# A nanobody against an Aerococcus universal stress family protein

A glutamate on one of the target's helices lies against both an arginine and an isoleucine from the nanobody's CDR1, offering a charge and a packing surface at once. The target is a universal stress family protein from Aerococcus, and the rest of the site spans a polar loop, the edge of a sheet and neighbouring helices.

Target sequence: MSIKRKILVAVDDSDQARDAFVEAATIAKAKEANLYLVSVIDEDILSNREESDYSHSLVGQRQELLNNYRQLAKDQFDFDQVNAEVFVGEPKRQIIHLLKEDPAFELIVVGATGKNARERLFMGSVSQFVVRHSPVSVLIVR

Starting nanobody (VHH): DVQLVESGGGLVQPGGSLRLSCAASESILSIRILAWYRQGPGEQRELVAVILSNGRTSYADSVKGRFTISRDNAKNMVYLLMSNLRPEDTAVYYCNRAGFPPWGQGTQVTVSS

The two are predicted to dock like this:
């Protein structure tokens, strides 16, 4: 029947990711859109980490993070149209690829900065890349 | 361009073992990231295991210690060795490069209690 619109929200383990998610969930509920919650583990981080040295894998940590956000949407917004997926790759390229593969996406929401404190004076590399290359509207959350 | 075809699924009893295979249509030497995903009935697809070209791996917490991902570059194969299987491991399992479409047909694993 009708094509349901999608909003992509990309998160990492930064403080700004929660604000970006909250904004995306608010918009998705108001528009009755599906929210696609994505997190990309940078392959370079995985390549340089011996996971046997840690009690919690990078994949596991990121899946738990996304599950917590899905629960937040259900508990605080009464919104359960959230699909969540973890990827391993190059974050900015993966995000743009996802947007280009599905024409139902109408909006992407990202935080202004990532987890690296040294980028606090400038927009983060993921958000800069998304602004330049996104095929859809971009919302930067500060 | 690269097609990845899953096989090796089947019906197993709880506690059993199974090895899934993923055959690539081309050399996997240049493919930096290979992964297994799964989707259970009425559930969303989840990343199960990933292996990089340098041998680094990461696993979902639900399978860590029970599943082992490996790659055989000479045979252009990716494997998922599953042991101590549980009913919650029942799903269609997909082999994929970094979660990029297109997805293959997958291979069904059913663990009956």
């Amino acid at each position: 029947m009708s094509i349901k619109r999608k909003i992509l929200v990309a998160v990492d383990d930064s403080d700004q990711a929660r604000d970006a998610f909250v904004e995306a969930a608010t918009i998705a509920k108001a528009k009755e859109a599906n929210l696609y919650l994505v997190s990309v583990i940078d392959e370079d981080i995985l390549s340089n980490r011996e996971e046997s040295d840690y009690s919690h894998s990078l994949v596991g940590q990121r899946q738990e993070l996304l599950n917590n956000y899905r629960q937040l949407a259900k508990d605080q917004f009464d919104f359960d149209q959230v699909n969540a997926e973890v990827f391993v790759g190059e974050p900015k390229r993966q995000i743009i690829h996802l947007l280009k593969e599905d024409p139902a996406f109408e909006l992407i929401v990202v935080g202004a900065t990532g987890k690296n404190a040294r980028e606090r004076l400038f927009m983060g590399s993921v958000s800069q890349f998304v602004v330049r290359h996104s095929p859809v509207s971009v919302l930067i959350v500060r | 361009d690269v097609q990845l075809v899953e096989s090796g699924g089947g019906l197993v009893q709880p506690g059993g073992s199974l090895r899934l295979s993923c055959a690539a249509s081309e050399s996997i030497l240049s493919i930096r990231i290979l992964a297994w995903y799964r989707q259970g009935p009425g559930e969303q697809r989840e990343l199960v295991a990933v292996i990089l070209s340098n041998g680094r791996t990461s696993y979902a917490d639900s399978v860590k210690g029970r599943f082992t991902i490996s790659r055989d570059n000479a045979k252009n194969m990716v494997y998922l060795l599953m042991s101590n299987l549980r009913p919650e491991d029942t799903a269609v399992y997909y082999c994929n490069r970094a979660g990029f479409p297109p997805w293959g047909q997958g291979t069904q694993v059913t663990v009956s209690s």

All structures and outcomes here come from computational prediction, and none has been confirmed by experiment. Residues are numbered sequentially along each chain, with no antibody numbering scheme. Every change is made in the binder, and each variant is compared with the parent, meaning the best design up to that point.

## CDR3 and the helix bearing target Q94

G99->A adds a methyl group to a CDR3 residue that only grazes target F87 and Q94. Computed binding goes down sharply. The alanine finds no lasting contact, and binder R32 loses its packing on target E43 and its salt bridge to D44. A shift in the loop may be passed along the interface, but the local contacts do not explain so large a drop.

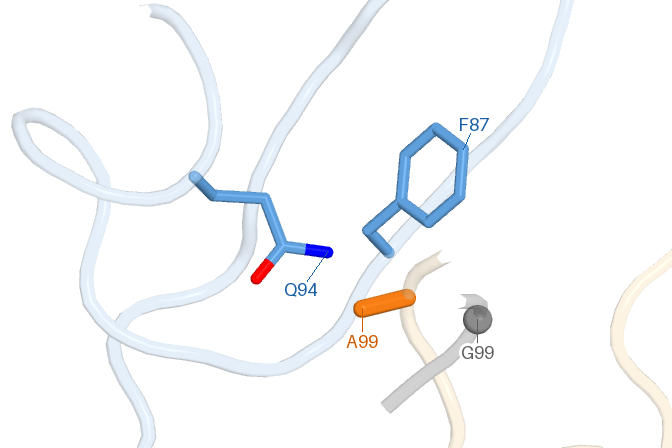
G99->A near target F87 and Q94, with the old side chain in gray, the new one in orange and target residues in blue. These views use one predicted model apiece and draw its polar contacts as dashes; the text follows the consensus of the predictions, so the two can differ.

## CDR1, CDR2 and the acidic stretch from target E43 to E51

R32->E reverses the charge of the CDR1 arginine, which packs on target E43 and forms salt bridges with E43 and D44. The variant is predicted to bind far worse. No reliable pose emerges, probably because a carboxylate facing this acidic pair turns attraction into repulsion.

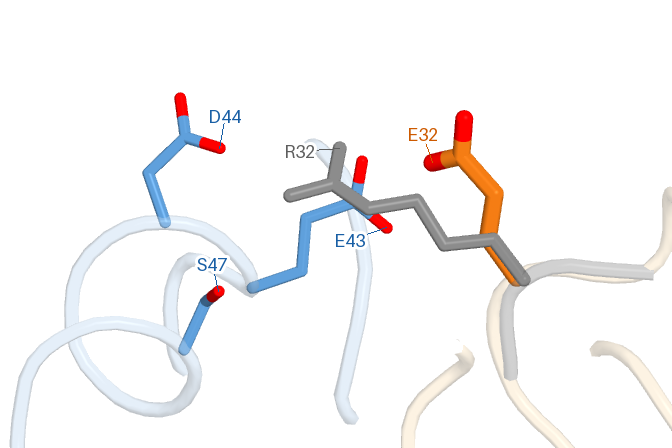
R32->E overlaid on the parent's pose, with target E43, D44 and S47.

R56->E makes the same swap in CDR2. Here the arginine lies against target S47 and R49, hydrogen bonds to the S47 backbone and pairs with E50. This variant underperforms badly in silico. Its placement on the target is also uncertain, and a negative charge directed at target E50 is the likely cause.

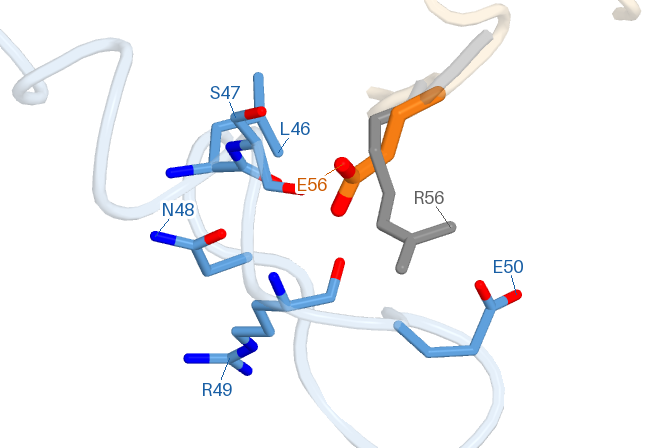
R56->E overlaid on the parent's pose, with target residues L46 through E50.

S58->R puts a long cation in place of a CDR2 serine that packs on target L46 and V59 and hydrogen bonds to E51 and the V59 backbone. Computed binding goes down. The arginine does form a salt bridge with target E51 and reaches the backbone of L46 and R49, but the V59 contacts disappear. The framework also shifts, with binder Y37 gaining a bond to the target V86 backbone while binder L47 stops packing on that residue. The new charge pair apparently cannot make up for the serine's close fit.

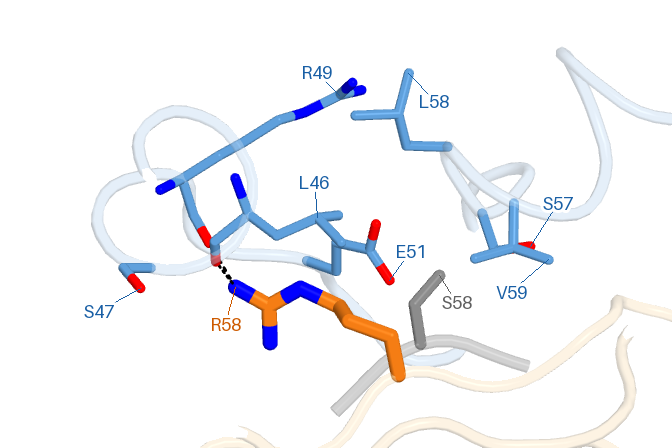
S58->R among target L46, S47, R49, E51, S57, L58 and V59.

R32->Y and A98->T come together. The first replaces the arginine paired with target E43 and D44, and the second a CDR3 alanine whose backbone hydrogen bonds to target Q94. The pair is predicted to bind much worse. The nanobody docks differently, with the tyrosine on target E85 and F87 and the threonine just brushing Q63, A84 and E85. Losing the charge that faces the acidic pair could explain the move, although the threonine's share is unknown.

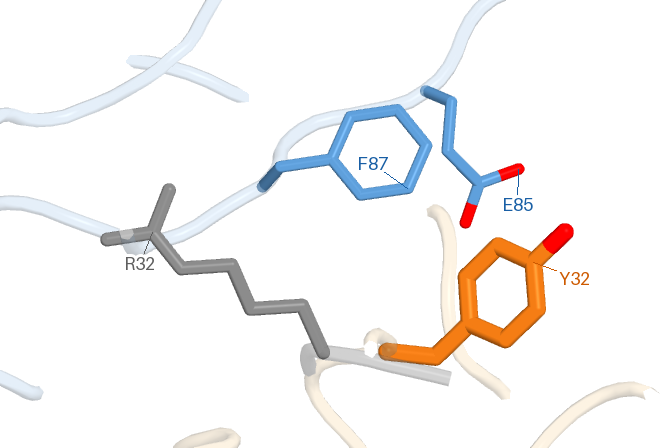
R32->Y beside target E85 and F87, with the parent laid onto the variant's pose.

## Around target V88

V50->I lengthens a CDR2 side chain that rests on target V88. Computed binding goes down steeply. The isoleucine keeps V88 and also reaches target L46, and a few contacts appear elsewhere. However, binder S58 lets go of target V59, and binder A98 loses its bond to target Q94. The extra carbon seems to wedge the surfaces into a poorer fit.

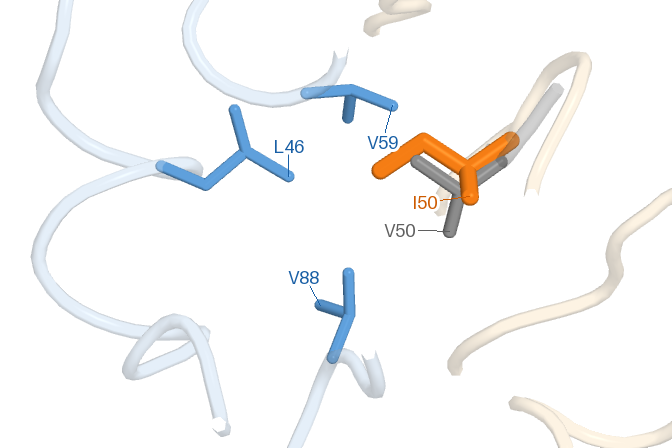
V50->I with target L46, V59 and V88.

V50->A shortens the same valine that packs on target V88. The variant underperforms the parent in silico. Alanine hardly reaches V88, which suggests that hydrophobic packing is lost. Of the three sizes tried, valine appears to match the space best, and overfilling costs more than underfilling.

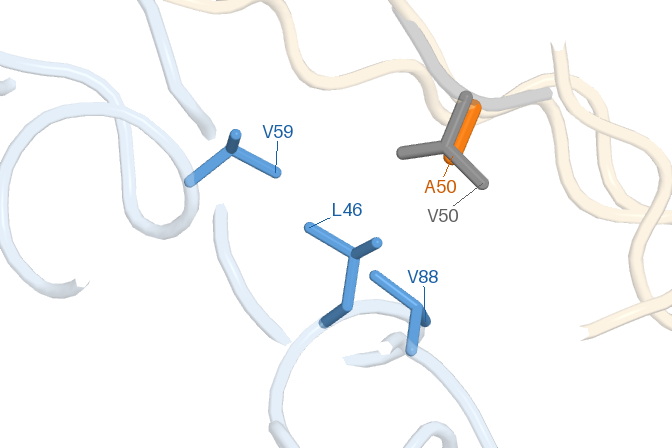
V50->A with target L46, V59 and V88.

A98->S adds a hydroxyl to the CDR3 alanine, whose contact with target Q94 runs through its backbone. This variant is predicted to bind better. The serine keeps that bond and adds one to the backbone of target V88, so the gain plausibly comes from satisfying a nearby polar group with very little added bulk. S98 is carried forward in the new parent.

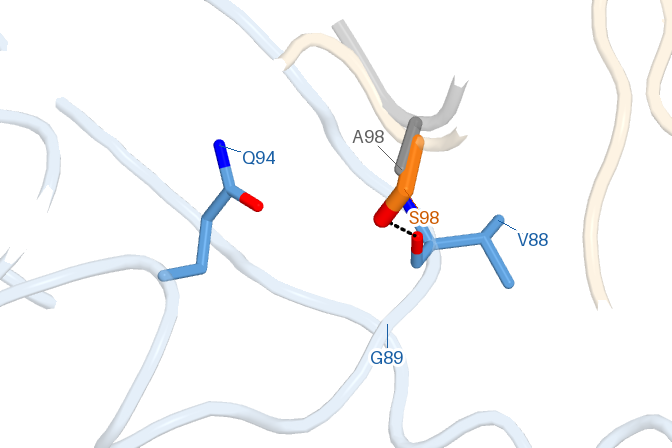
A98->S with target V88, G89 and Q94.

## The target's long loop and the helix bearing H97

R56->Q substitutes a neutral, polar side chain for an arginine that now packs on target S47, R49 and E50, bonds to the backbone of S47 and R49, and forms a salt bridge with E50. Computed binding goes down by a wide margin. The glutamine only skims target L46 and S47. Other links fail too, including binder R32 with target D44 and binder S58 with target E51. Taken with the glutamate variant, this suggests that the position needs a positive charge, and that hydrogen bonding ability is not enough.

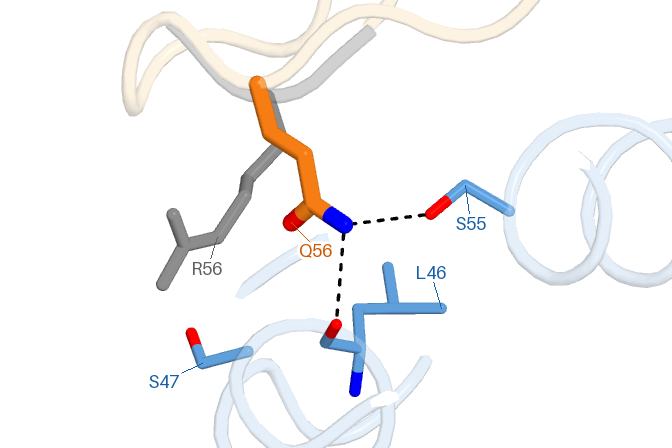
R56->Q near target L46, S47 and S55, with the parent laid onto the variant's pose.

S58->M is combined with F100->H. The serine packs on target L46 and V59 and bonds to E51 and the V59 backbone, while the CDR3 phenylalanine lies on target Q94 and H97. The combination underperforms heavily in silico. Methionine packs on target L46, L58 and V59 but makes none of the serine's hydrogen bonds, and histidine packs on and bonds to target H97 while leaving Q94. Binder L52 and N54 also lose contacts with target S47. The disturbance in CDR2 hints at the methionine, but neither change is tested alone.

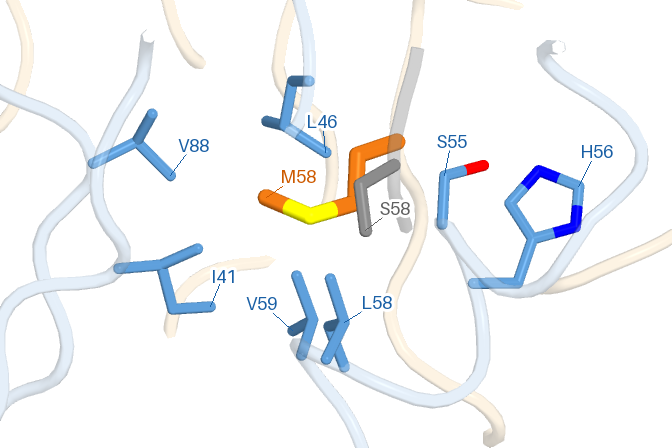
S58->M with target I41, L46, S55, H56, L58, V59 and V88.

F100->V trades the ring that lies on target Q94 and H97 for a small branched side chain. Computed binding is essentially unchanged, and the parent stays. Valine still packs on target H97, so the ring and its contact with Q94 appear to be dispensable.

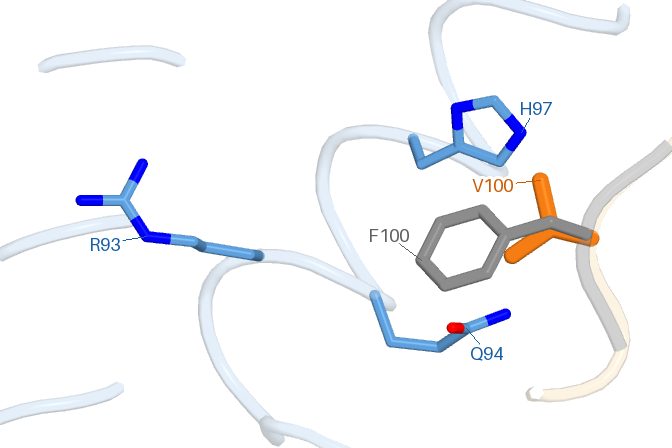
F100->V with target R93, Q94 and H97.

G99->Y and P101->I alter CDR3 on either side of binder F100. The glycine lightly touches target F87 and Q94, and the proline packs on target E101. The variant is predicted to bind about as well as the parent and is not kept. The tyrosine packs on target R93 and Q94, while the isoleucine barely meets E101 and binder F100 comes off Q94. Gains and losses may cancel. Since tyrosine is accommodated in this setting, the earlier alanine result cannot simply mean that position 99 has no room for a side chain.

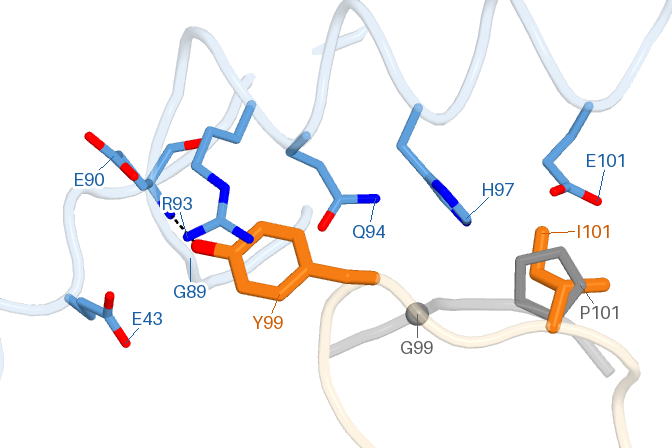
G99->Y and P101->I near target E43, G89, E90, R93, Q94, H97 and E101, with the parent laid onto the variant's pose.

## From target E43 to the loop around S57

R32->V and Y59->S remove the arginine that pairs with target E43 and D44 and shrink a CDR2 tyrosine whose backbone bonds to target S57. Computed binding goes down drastically. The prediction settles on no dependable pose, so new contacts cannot be assigned. The missing arginine fits the other results at position 32, but the tyrosine may matter too.

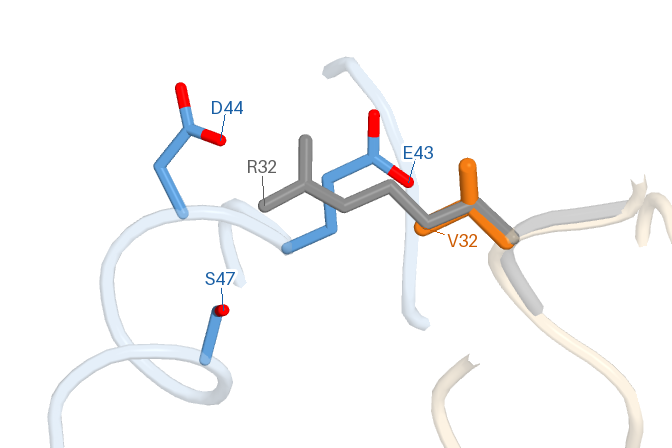
R32->V overlaid on the parent's pose, with target E43, D44 and S47.

S58->E introduces an acid where the serine sits against target L46 and V59 and bonds to E51 and the V59 backbone. It is predicted to bind worse. The glutamate stays on target L46 but turns to S57 and the L58 backbone, and binder R56 loses its hold on target S47. Repulsion from target E51 may contribute. Because arginine also lowers computed binding here, size is the likelier common problem.

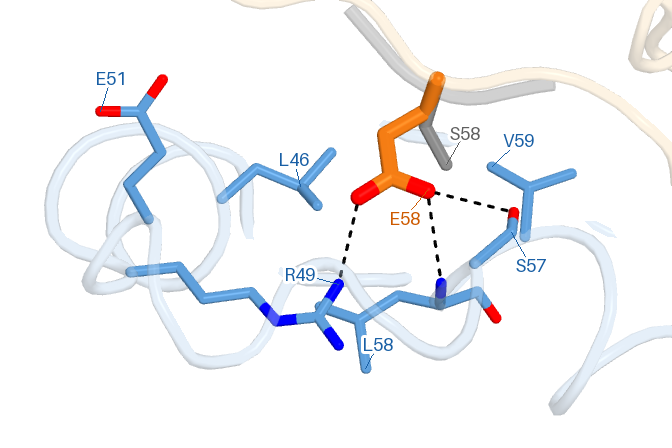
S58->E among target L46, R49, E51, S57, L58 and V59.

I33->V and R56->K each keep the character of the residue they replace. The CDR1 isoleucine packs on target E43 and V88, and the arginine lies along target S47, R49 and E50, forming a salt bridge with E50. The variant outperforms the parent in silico. Valine keeps the isoleucine's partners, while lysine retains the E50 salt bridge, the packing on S47 and the bond to the R49 backbone. Slimmer side chains may let the loops seat more easily, though the contacts show no clear source for the gain and neither change can be credited alone. Both are carried forward.

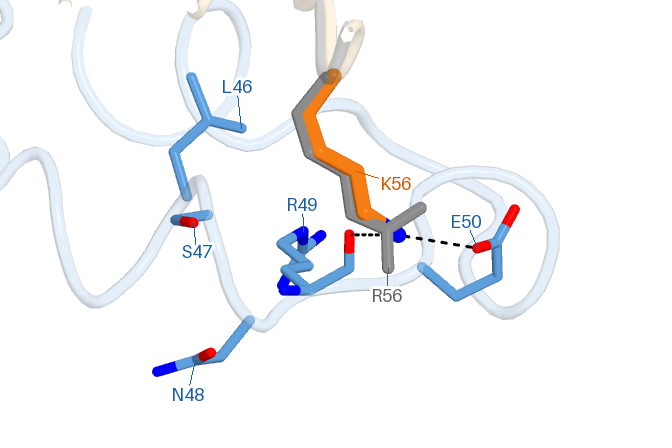
R56->K with target residues L46 through E50.

## CDR1 and CDR3 together

R32->S is paired with G99->E. In the current parent, the arginine bonds to target S47 as well as engaging E43 and D44, and the glycine's backbone bonds to target Q94. The variant is predicted to bind far worse. It adopts another pose, with the serine against target F87 and V88 and the glutamate on Q63. Removing a positive charge and adding a negative one probably both work against this acidic surface.

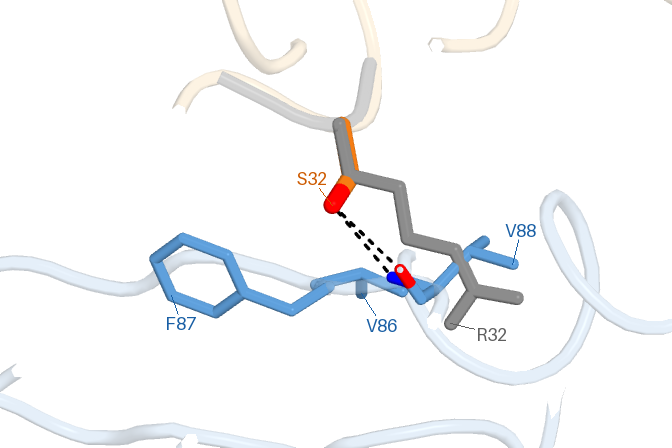
R32->S beside target V86, F87 and V88, with the parent laid onto the variant's pose.

R32->F and F100->W place large rings where the arginine meets target E43, D44 and S47 and where the phenylalanine rests on target Q94 and H97. Computed binding goes down. Tryptophan keeps both of the phenylalanine's partners, but the new ring at position 32 makes no stable contact. Despite some new contacts elsewhere, binder K56 loses its salt bridge to target E50 and binder S58 its bond to the V59 backbone. The absent arginine is the more plausible cause, although the changes are not separated.

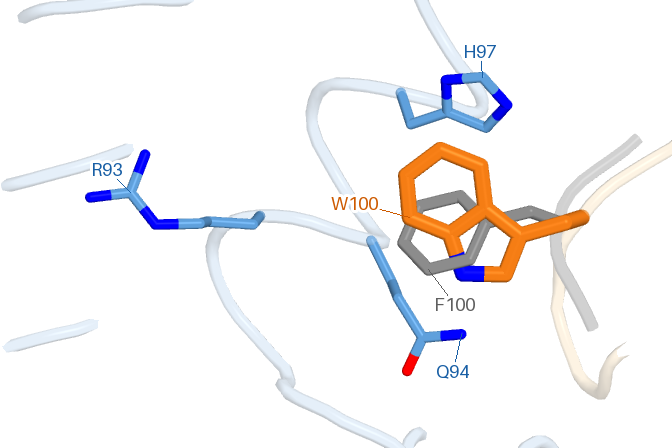
F100->W with target R93, Q94 and H97.

## What the target wants from a binder

The best design carries I33->V, R56->K and A98->S. It is predicted to bind far better than the starting nanobody, and its interface is modelled with confidence. S98 shows no steady target contact in this model, so its bond to the target V88 backbone may not be the whole reason it helps.

Final nanobody: DVQLVESGGGLVQPGGSLRLSCAASESILSIRVLAWYRQGPGEQRELVAVILSNGKTSYADSVKGRFTISRDNAKNMVYLLMSNLRPEDTAVYYCNRSGFPPWGQGTQVTVSS

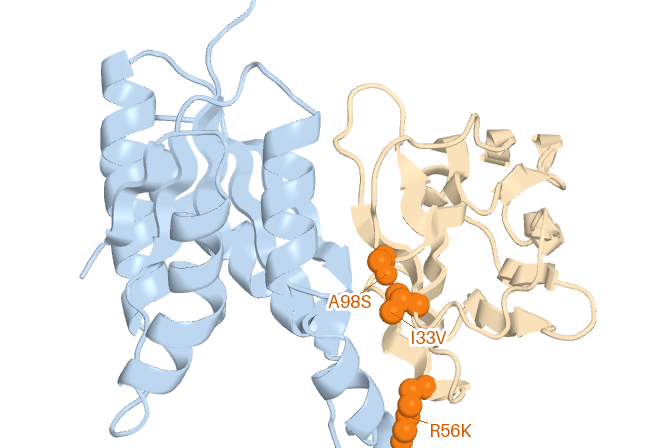
The whole final complex, with the target in pale blue, the binder in pale orange and the side chains that differ from the start as orange spheres.

The predictions favor positive charge at two binder positions: arginine at 32, facing target E43 and D44, and lysine or arginine at 56, facing target E50. Every variant lacking either charge is predicted to bind worse, and several lose the pose.

Between these anchors, they favor compact residues. Valine at binder position 50 fits against target V88, valine or isoleucine at 33 packs on E43 and V88, and serine at 58 bonds to E51 and the V59 backbone. In CDR3, serine is preferred to alanine at 98. Position 100 accepts valine or phenylalanine against target H97, and glycine remains the safest choice at 99. Binder Q44, R45 and L47 meet the target strand from V82 to V86, but they are never varied, so their importance is untested.

The predictions argue against acidic or neutral residues at binder positions 32 and 56, long side chains at 58, and either enlarging or trimming the valine at 50. On this target, a new local contact tends not to pay when it unseats the contacts around it.